# Exploring a helical minibinder against a LicD family protein

The starting design is a 70-residue minibinder that lays two helices against a LicD family protein from an unclassified Catenovulum. The target sequence may represent just one domain.

Target: MGGQHKLTGKVAEKALRMLSDVTFTLSKHKINYCLEGGTLLGIVRENRLLPWDDDLDITITEHQIPNLENALKSLPRKYRVRKRFYFTNHKAIKSGNLRLIRISNRKWYFLKGKVRMDIFVKYQDDNDYYWTVGSKKHYVIKSVPKDYYDNLTQYPFNGKSYSVPKNYKNYLTLRYSNWQQQVKKWNCLSGNNIILSHKNKHHGAAIK

Starting design: MTMSELVDKLYDIYEEQRAIYNKVKADFDALAEANGGGSPIIKAVELQLDIIDNALEDFLDFIYALFRAQ

This is the structural model for those sequences.
Amino acid sequence: MGGQHKLTGKVAEKALRMLSDVTFTLSKHKINYCLEGGTLLGIVRENRLLPWDDDLDITITEHQIPNLENALKSLPRKYRVRKRFYFTNHKAIKSGNLRLIRISNRKWYFLKGKVRMDIFVKYQDDNDYYWTVGSKKHYVIKSVPKDYYDNLTQYPFNGKSYSVPKNYKNYLTLRYSNWQQQVKKWNCLSGNNIILSHKNKHHGAAIK
Amino acid sequence: MTMSELVDKLYDIYEEQRAIYNKVKADFDALAEANGGGSPIIKAVELQLDIIDNALEDFLDFIYALFRAQ
Repeated sequence: MGGQHKLTGKVAEKALRMLSDVTFTLSKHKINYCLEGGTLLGIVRENRLLPWDDDLDITITEHQIPNLENALKSLPRKYRVRKRFYFTNHKAIKSGNLRLIRISNRKWYFLKGKVRMDIFVKYQDDNDYYWTVGSKKHYVIKSVPKDYYDNLTQYPFNGKSYSVPKNYKNYLTLRYSNWQQQVKKWNCLSGNNIILSHKNKHHGAAIK
Repeated sequence: MTMSELVDKLYDIYEEQRAIYNKVKADFDALAEANGGGSPIIKAVELQLDIIDNALEDFLDFIYALFRAQ
């Protein structure tokens, strides 16, 4: 589920500020992250946040968790931080594991245009990272080869520098196929990197 | 009923309410766009929907606190 407001006008300005504030803080605390989802796509393809997008997305791996709490505590007080956890037990992902960090602007109740960022935590099993998208009853498991998150580079955007997979073009192709074509709608339950439940029955059982 | 069963039931309630909210929010956003988006009534409804959204997120925070307390 994406955010609830489109990234245009004043909302986009707040989103750019949030992206800068959060990623700076993560870097200051030696947390390796990369841009993700529509955020990565928009910056790489169009040099902007996508106007039809509804939130910001970034990725960290489970290996970054030890430093995460101190980083989150040092964020500007205008940001509300919420933690979300897995209820399912998967080999690489265990019940109780951190699934994502959701960040929003604390002062949104006075302003139209709420800005939301999700920091997804990706879990390593052998040579791949795994995570889930969707609800308890209707979800997919996604995976990417570990190199995409273990081999990062800096990408210039909006006068600053942001961390992306070194092979971000191949990453986007893996995630979104013909990502260079503009698509105004994206189903978060789709993509080339899905492990479908019926295709991966053993994975589905472990996820329970 | 165990605490684990209670947590599971509360989570089911959360997901049901989130789905209802998401549908209403999407319909409202379309209505607001069709009506110019800026009227005092539209802004008042937006504020209430945002309060409900945060209440749902607070409910989920509570559910996680129960889950982790076990």

On the binder's first helix, Asp8, Tyr11, Asp12 and Glu15 gather around target Lys136. The second helix presents Asp50 and Asp53 to Lys114, and Glu57, Asp58 and Asp61 to a strand patch formed by Arg82, Arg84 and Arg102. Further along, binder Tyr64 and Phe67 join Tyr11 against target Phe87.

All structures and outcomes here are computed, not measured. Each candidate is built on the working design, the best so far, and compared with it.

## 1. Y11E+L60G+R68Y

Introducing Y11E+L60G+R68Y sharply decreases predicted affinity. Previously, Tyr11 rests on target Phe87 and Lys136, Leu60 on Arg84, and Arg68 on Phe85. The candidate cannot be placed reliably, so its contacts are unknown. Losing an aromatic ring could hurt, as could putting a flexible glycine in a helix, but the effects are inseparable.

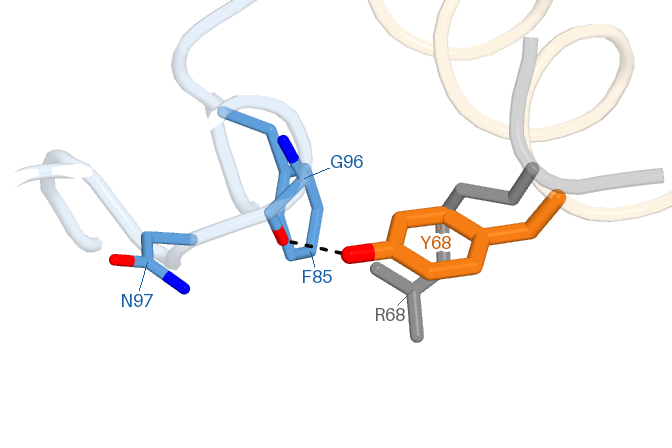
R68Y near target Phe85, Gly96 and Asn97, with the old side chain gray, the new one orange and target residues blue. Throughout, dashed lines are the polar contacts of just the one model drawn; the description keeps to bonds found in a majority of the models.

## 2. E57R+D58S+I63F

One would expect E57R+D58S+I63F to bind far more weakly than the working design. Glu57 originally forms salt bridges with target Arg84 and Arg102, and Asp58 with Arg82, while Ile63 only grazes Phe87. No dependable binding mode emerges. Removing acids and pointing an arginine into an arginine cluster plausibly causes repulsion, though the bulkier Phe63 may contribute.

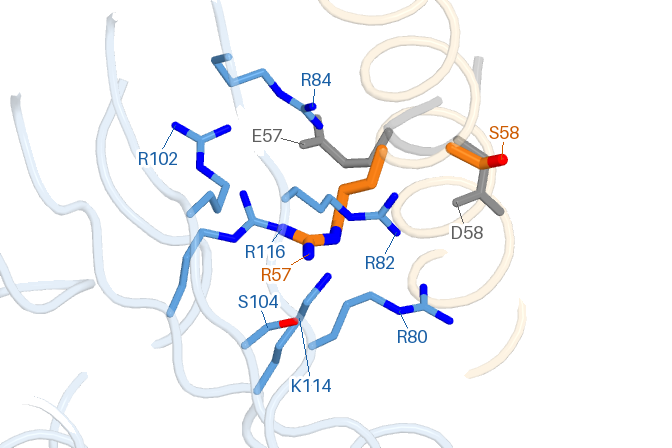
E57R and D58S overlaid on the earlier pose, near target Arg82, Arg84 and Arg102.

## 3. D50N

The binder with D50N is predicted to underperform the working design. Asparagine trades the salt bridge to target Lys114 for a hydrogen bond to the Lys112 backbone. Binder Asp53 also loses Lys114, although Asp61 gains packing on Arg82. Since the side chain hardly changes shape, this lysine-rich loop probably prefers the charge.

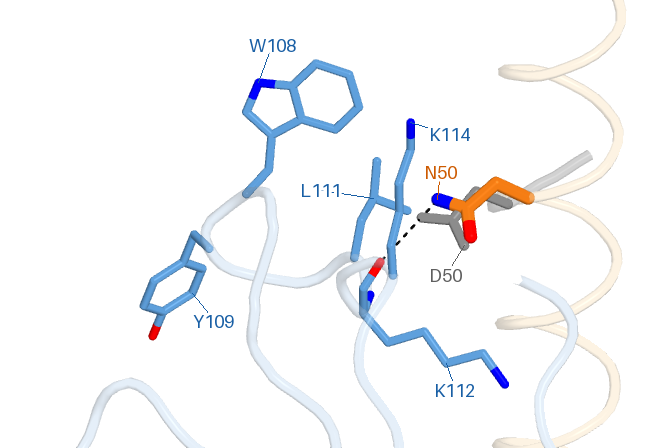
D50N with target Leu111, Lys112 and Lys114.

## 4. E15A+L47I+F67A

Introducing E15A+L47I+F67A lowers computed affinity. Ala15 gives up glutamate's packing and backbone hydrogen bond with target Lys136, and Ala67 keeps Phe87 but no longer reaches Gly96. Binder Asp12 loses its salt bridge, and Tyr64 its hydrogen bond to the Phe85 backbone. Ile47 newly touches target Trp108 and Leu111, apparently too little to compensate.

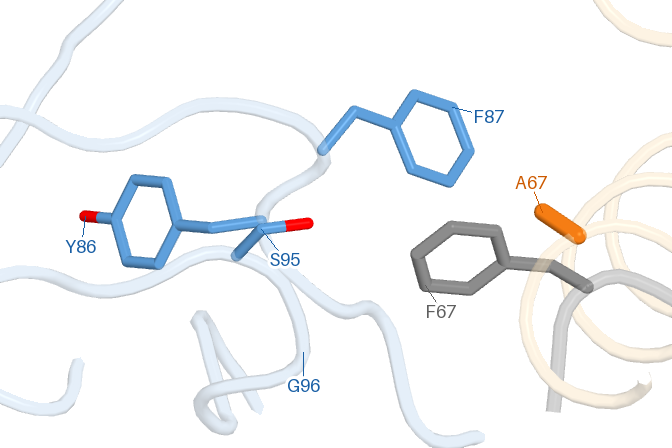
F67A beside target Tyr86, Phe87 and Gly96.

## 5. E15P

One would expect the E15P variant to bind more weakly. Glu15 lies against target Lys136, but with proline the model finds no convincing placement. Proline lacks the backbone NH that a helix uses for hydrogen bonding, so distortion of the first helix may matter more than the lost side chain.

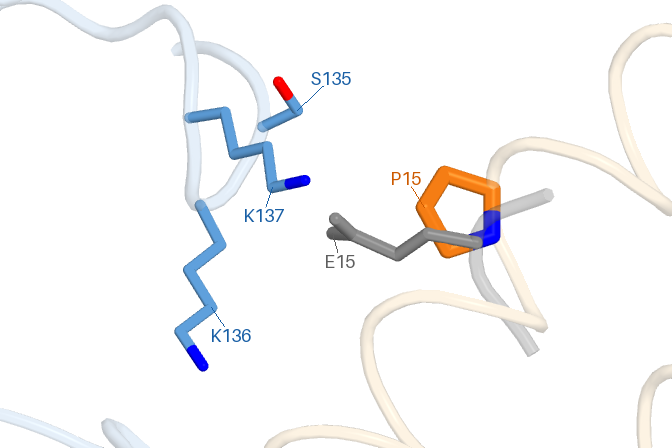
E15P near target Ser135, Lys136 and Lys137.

## 6. D53E

The binder with D53E roughly matches the working design in predicted affinity. The longer acid retains target Lys114 and also reaches Arg116, while binder Ile63 settles onto Phe87. These additions bring no clear benefit, perhaps because exposed salt bridges compete with water. Asp53 stays.

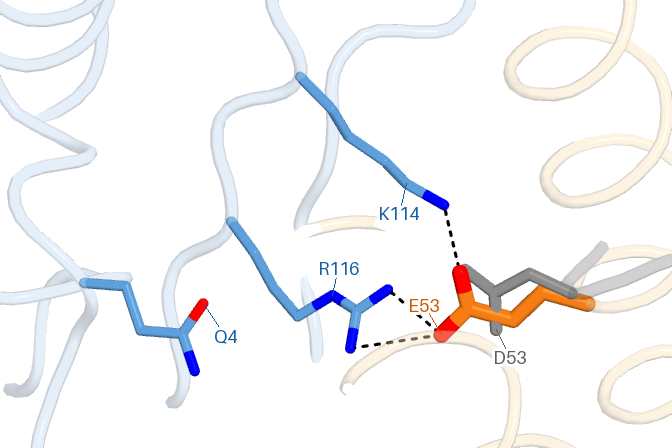
D53E with target Gln4, Lys114 and Arg116.

## 7. S4D

Introducing S4D increases predicted affinity. Neither serine nor aspartate holds a steady target contact here, so the effect seems indirect. Binder Asp8 gains a salt bridge to target Lys137, Asp12 switches from Lys136 to Lys137, and Glu15 lets go of Lys136. An acid near a helix's N-terminus can stabilize it, and extra negative charge may suit this basic surface. S4D enters the working design.

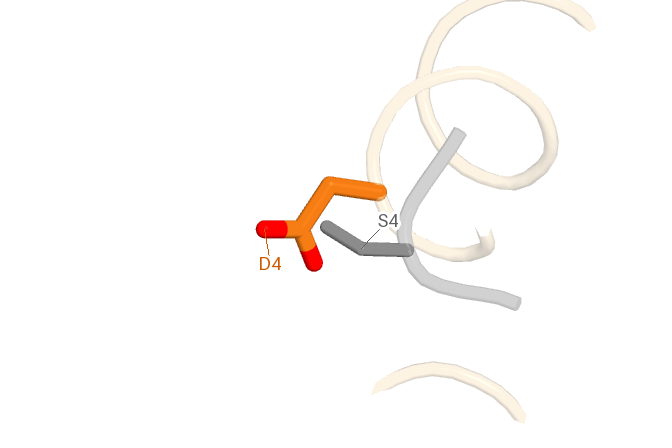
S4D, with no target residue close enough to draw.

## 8. I41E+V45A+N54T

One would expect I41E+V45A+N54T to bind more tightly. Positions 41 and 45 make no lasting target contact before or after. Asn54 lies against target Phe110, whereas Thr54 meets Leu111 and hydrogen bonds to the Lys112 backbone.

The pose also shifts: binder Glu46 pairs with Lys114, Asp50 pairs with Lys107, and Asp53 leans on Lys112. A better fit to this loop could explain the gain, but no single change can claim it. All three are carried forward.

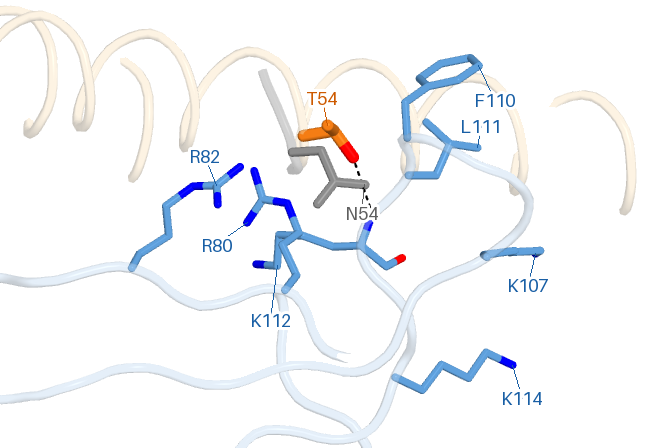
N54T with target Phe110, Leu111 and Lys112.

## 9. F28L

The binder with F28L about equals the working design in modelled affinity. Neither side chain engages the target, and leucine preserves the hydrophobic character. Binder Glu46 loses its salt bridge to Lys114 at no evident cost, suggesting that this pairing is dispensable. The change is not adopted here.

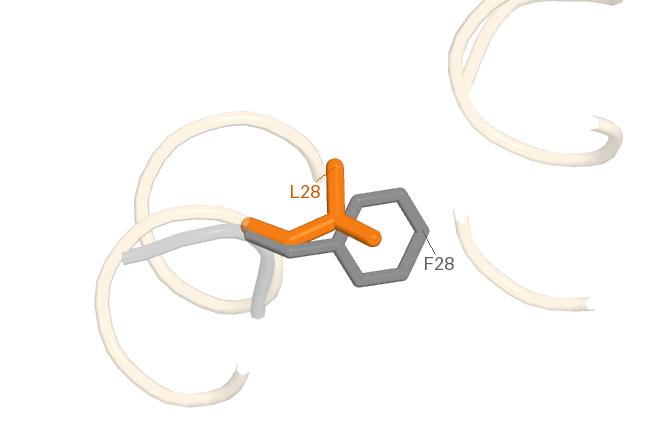
F28L, with no target residue within drawing range.

## 10. Y11F

Introducing Y11F decreases predicted affinity. Phenylalanine packs against target Phe87 and Lys136 just as tyrosine does, so the contacts do not explain the loss. Only the hydroxyl is missing, and its polarity may suit a site bordered by lysine.

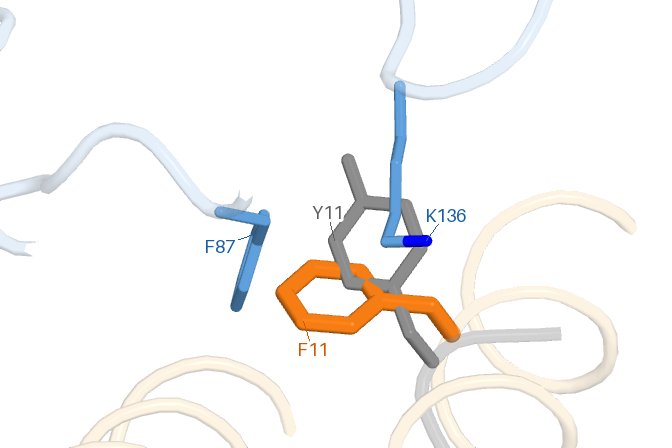
Y11F with target Phe87 and Lys136.

## 11. F28L+D50N

One would expect F28L+D50N to bind less tightly than the working design. Leu28 stays clear of the target. Asn50 abandons the Lys107 salt bridge for Leu111 and the Lys112 backbone. Binder Glu46, Asp53 and Thr54 lose loop contacts, while Asp58 regains Arg82. Because F28L alone is neutral and D50N also costs in candidate 3, the missing charge is the likely cause.

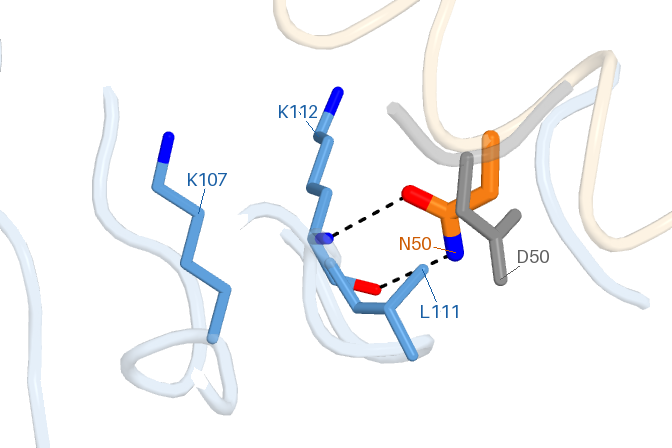
D50N with target Lys107, Leu111 and Lys112.

## 12. T54Y+F67V

The binder with T54Y+F67V is predicted to fall far short of the working design. Tyr54 rests on target Phe110, giving up threonine's contacts with Leu111 and the Lys112 backbone. Phe67 spans Tyr86, Phe87 and Gly96, but valine reaches only Phe87.

Binder Glu46, Asp53 and Glu57 also lose loop contacts, though Asp58 gains Arg82 and Ile63 gains Phe87. Too much bulk at position 54, too little at 67, or both could be responsible.

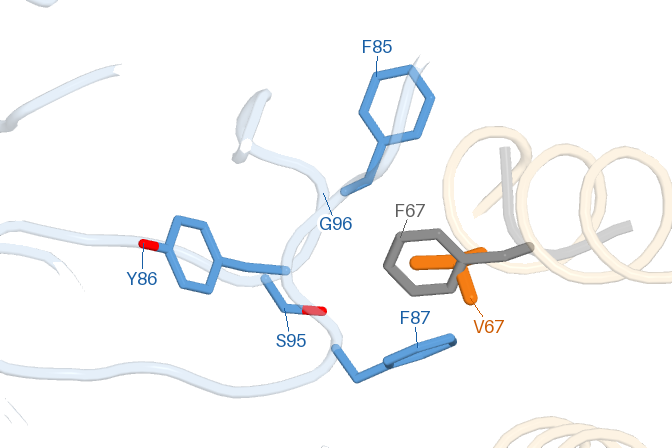
F67V beside target Tyr86, Phe87 and Gly96.

## 13. D12T+E15D+F67I

Introducing D12T+E15D+F67I greatly reduces computed affinity. The changes remove Asp12's charged partnership with target Lys137, shorten Glu15, which by now only brushes Ser135, and replace Phe67's broad ring. The resulting pose is too uncertain to interpret. All three new residues also favor helices less than or about as little as those they replace, so folding may play a part.

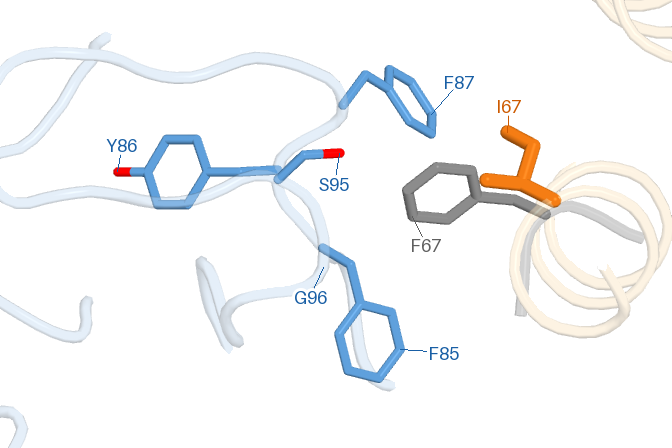
F67I near target Tyr86, Phe87 and Gly96.

## 14. V24A+F28L

One would expect V24A+F28L to bind more tightly. Neither position contacts the target, yet binder Glu57 gains packing on Arg82 and a backbone hydrogen bond with Arg84, and Asp58 pairs with Arg82. Glu46, Asp53 and Thr54 shed the same loop contacts as in candidate 11, so those appear expendable.

Since F28L alone is neutral, the gain points to V24A, by itself or together with Leu28. Smaller side chains may let the helices settle differently against the arginines. Both changes are kept.

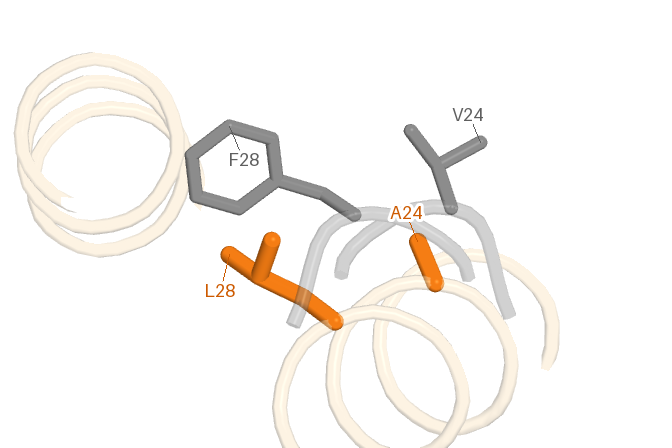
V24A and F28L, with no target residue near enough to show.

## 15. Y11W+D29L+Y64R

The binder with Y11W+D29L+Y64R is predicted to underperform the working design by a wide margin, and it has no reliable pose. Tyr64 normally covers target Arg84, Phe85 and Phe87 and hydrogen bonds to the Phe85 backbone. Arginine would replace that ring with a positive charge beside Arg84. Trp11 might also crowd Phe87 and Lys136, while Asp29 has no steady contact to lose. The individual costs are unresolved.

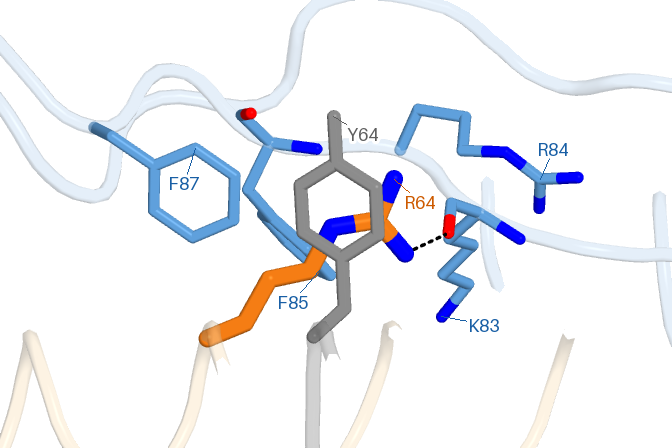
Y64R near target Arg84, Phe85 and Phe87.

## What the target wants

The best design is candidate 14, which carries S4D+V24A+F28L+I41E+V45A+N54T and is predicted to bind far better than the start, with a confidently modelled interface.

Final design: MTMDELVDKLYDIYEEQRAIYNKAKADLDALAEANGGGSPEIKAAELQLDIIDTALEDFLDFIYALFRAQ

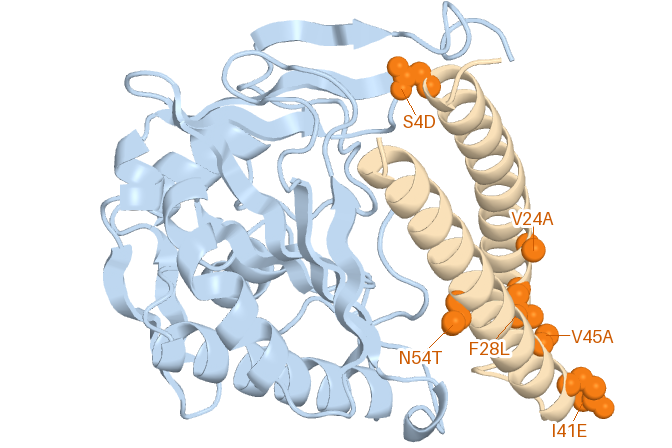
The final complex, with the target pale blue, the binder pale orange and side chains that differ from the start as orange spheres.

The predictions favor an acidic binder face. Glu57, Asp58 and Asp61 together engage target Arg80, Arg82, Arg84 and Arg102, while Asp8 and Asp12 serve the Lys136–Lys137 loop. Position 53 accepts either acid opposite Lys114, which Thr54 also hydrogen bonds in the final model. Position 50 prefers aspartate to asparagine, although its partner varies with the pose and ends up as target His5.

They also favor aromatic packing around target Phe85 to Phe87, supplied by binder Tyr11, Tyr64 and Phe67, with Leu60 against Arg84. Tyrosine beats phenylalanine at position 11 directly; the case for the other rings rests on combined changes.

Positions away from the target deserve attention too, since an acid at 4 and smaller side chains at 24 and 28 together improve predicted binding. The models argue against proline in the first helix and, more tentatively, against positive charge facing the arginines or smaller side chains at position 67.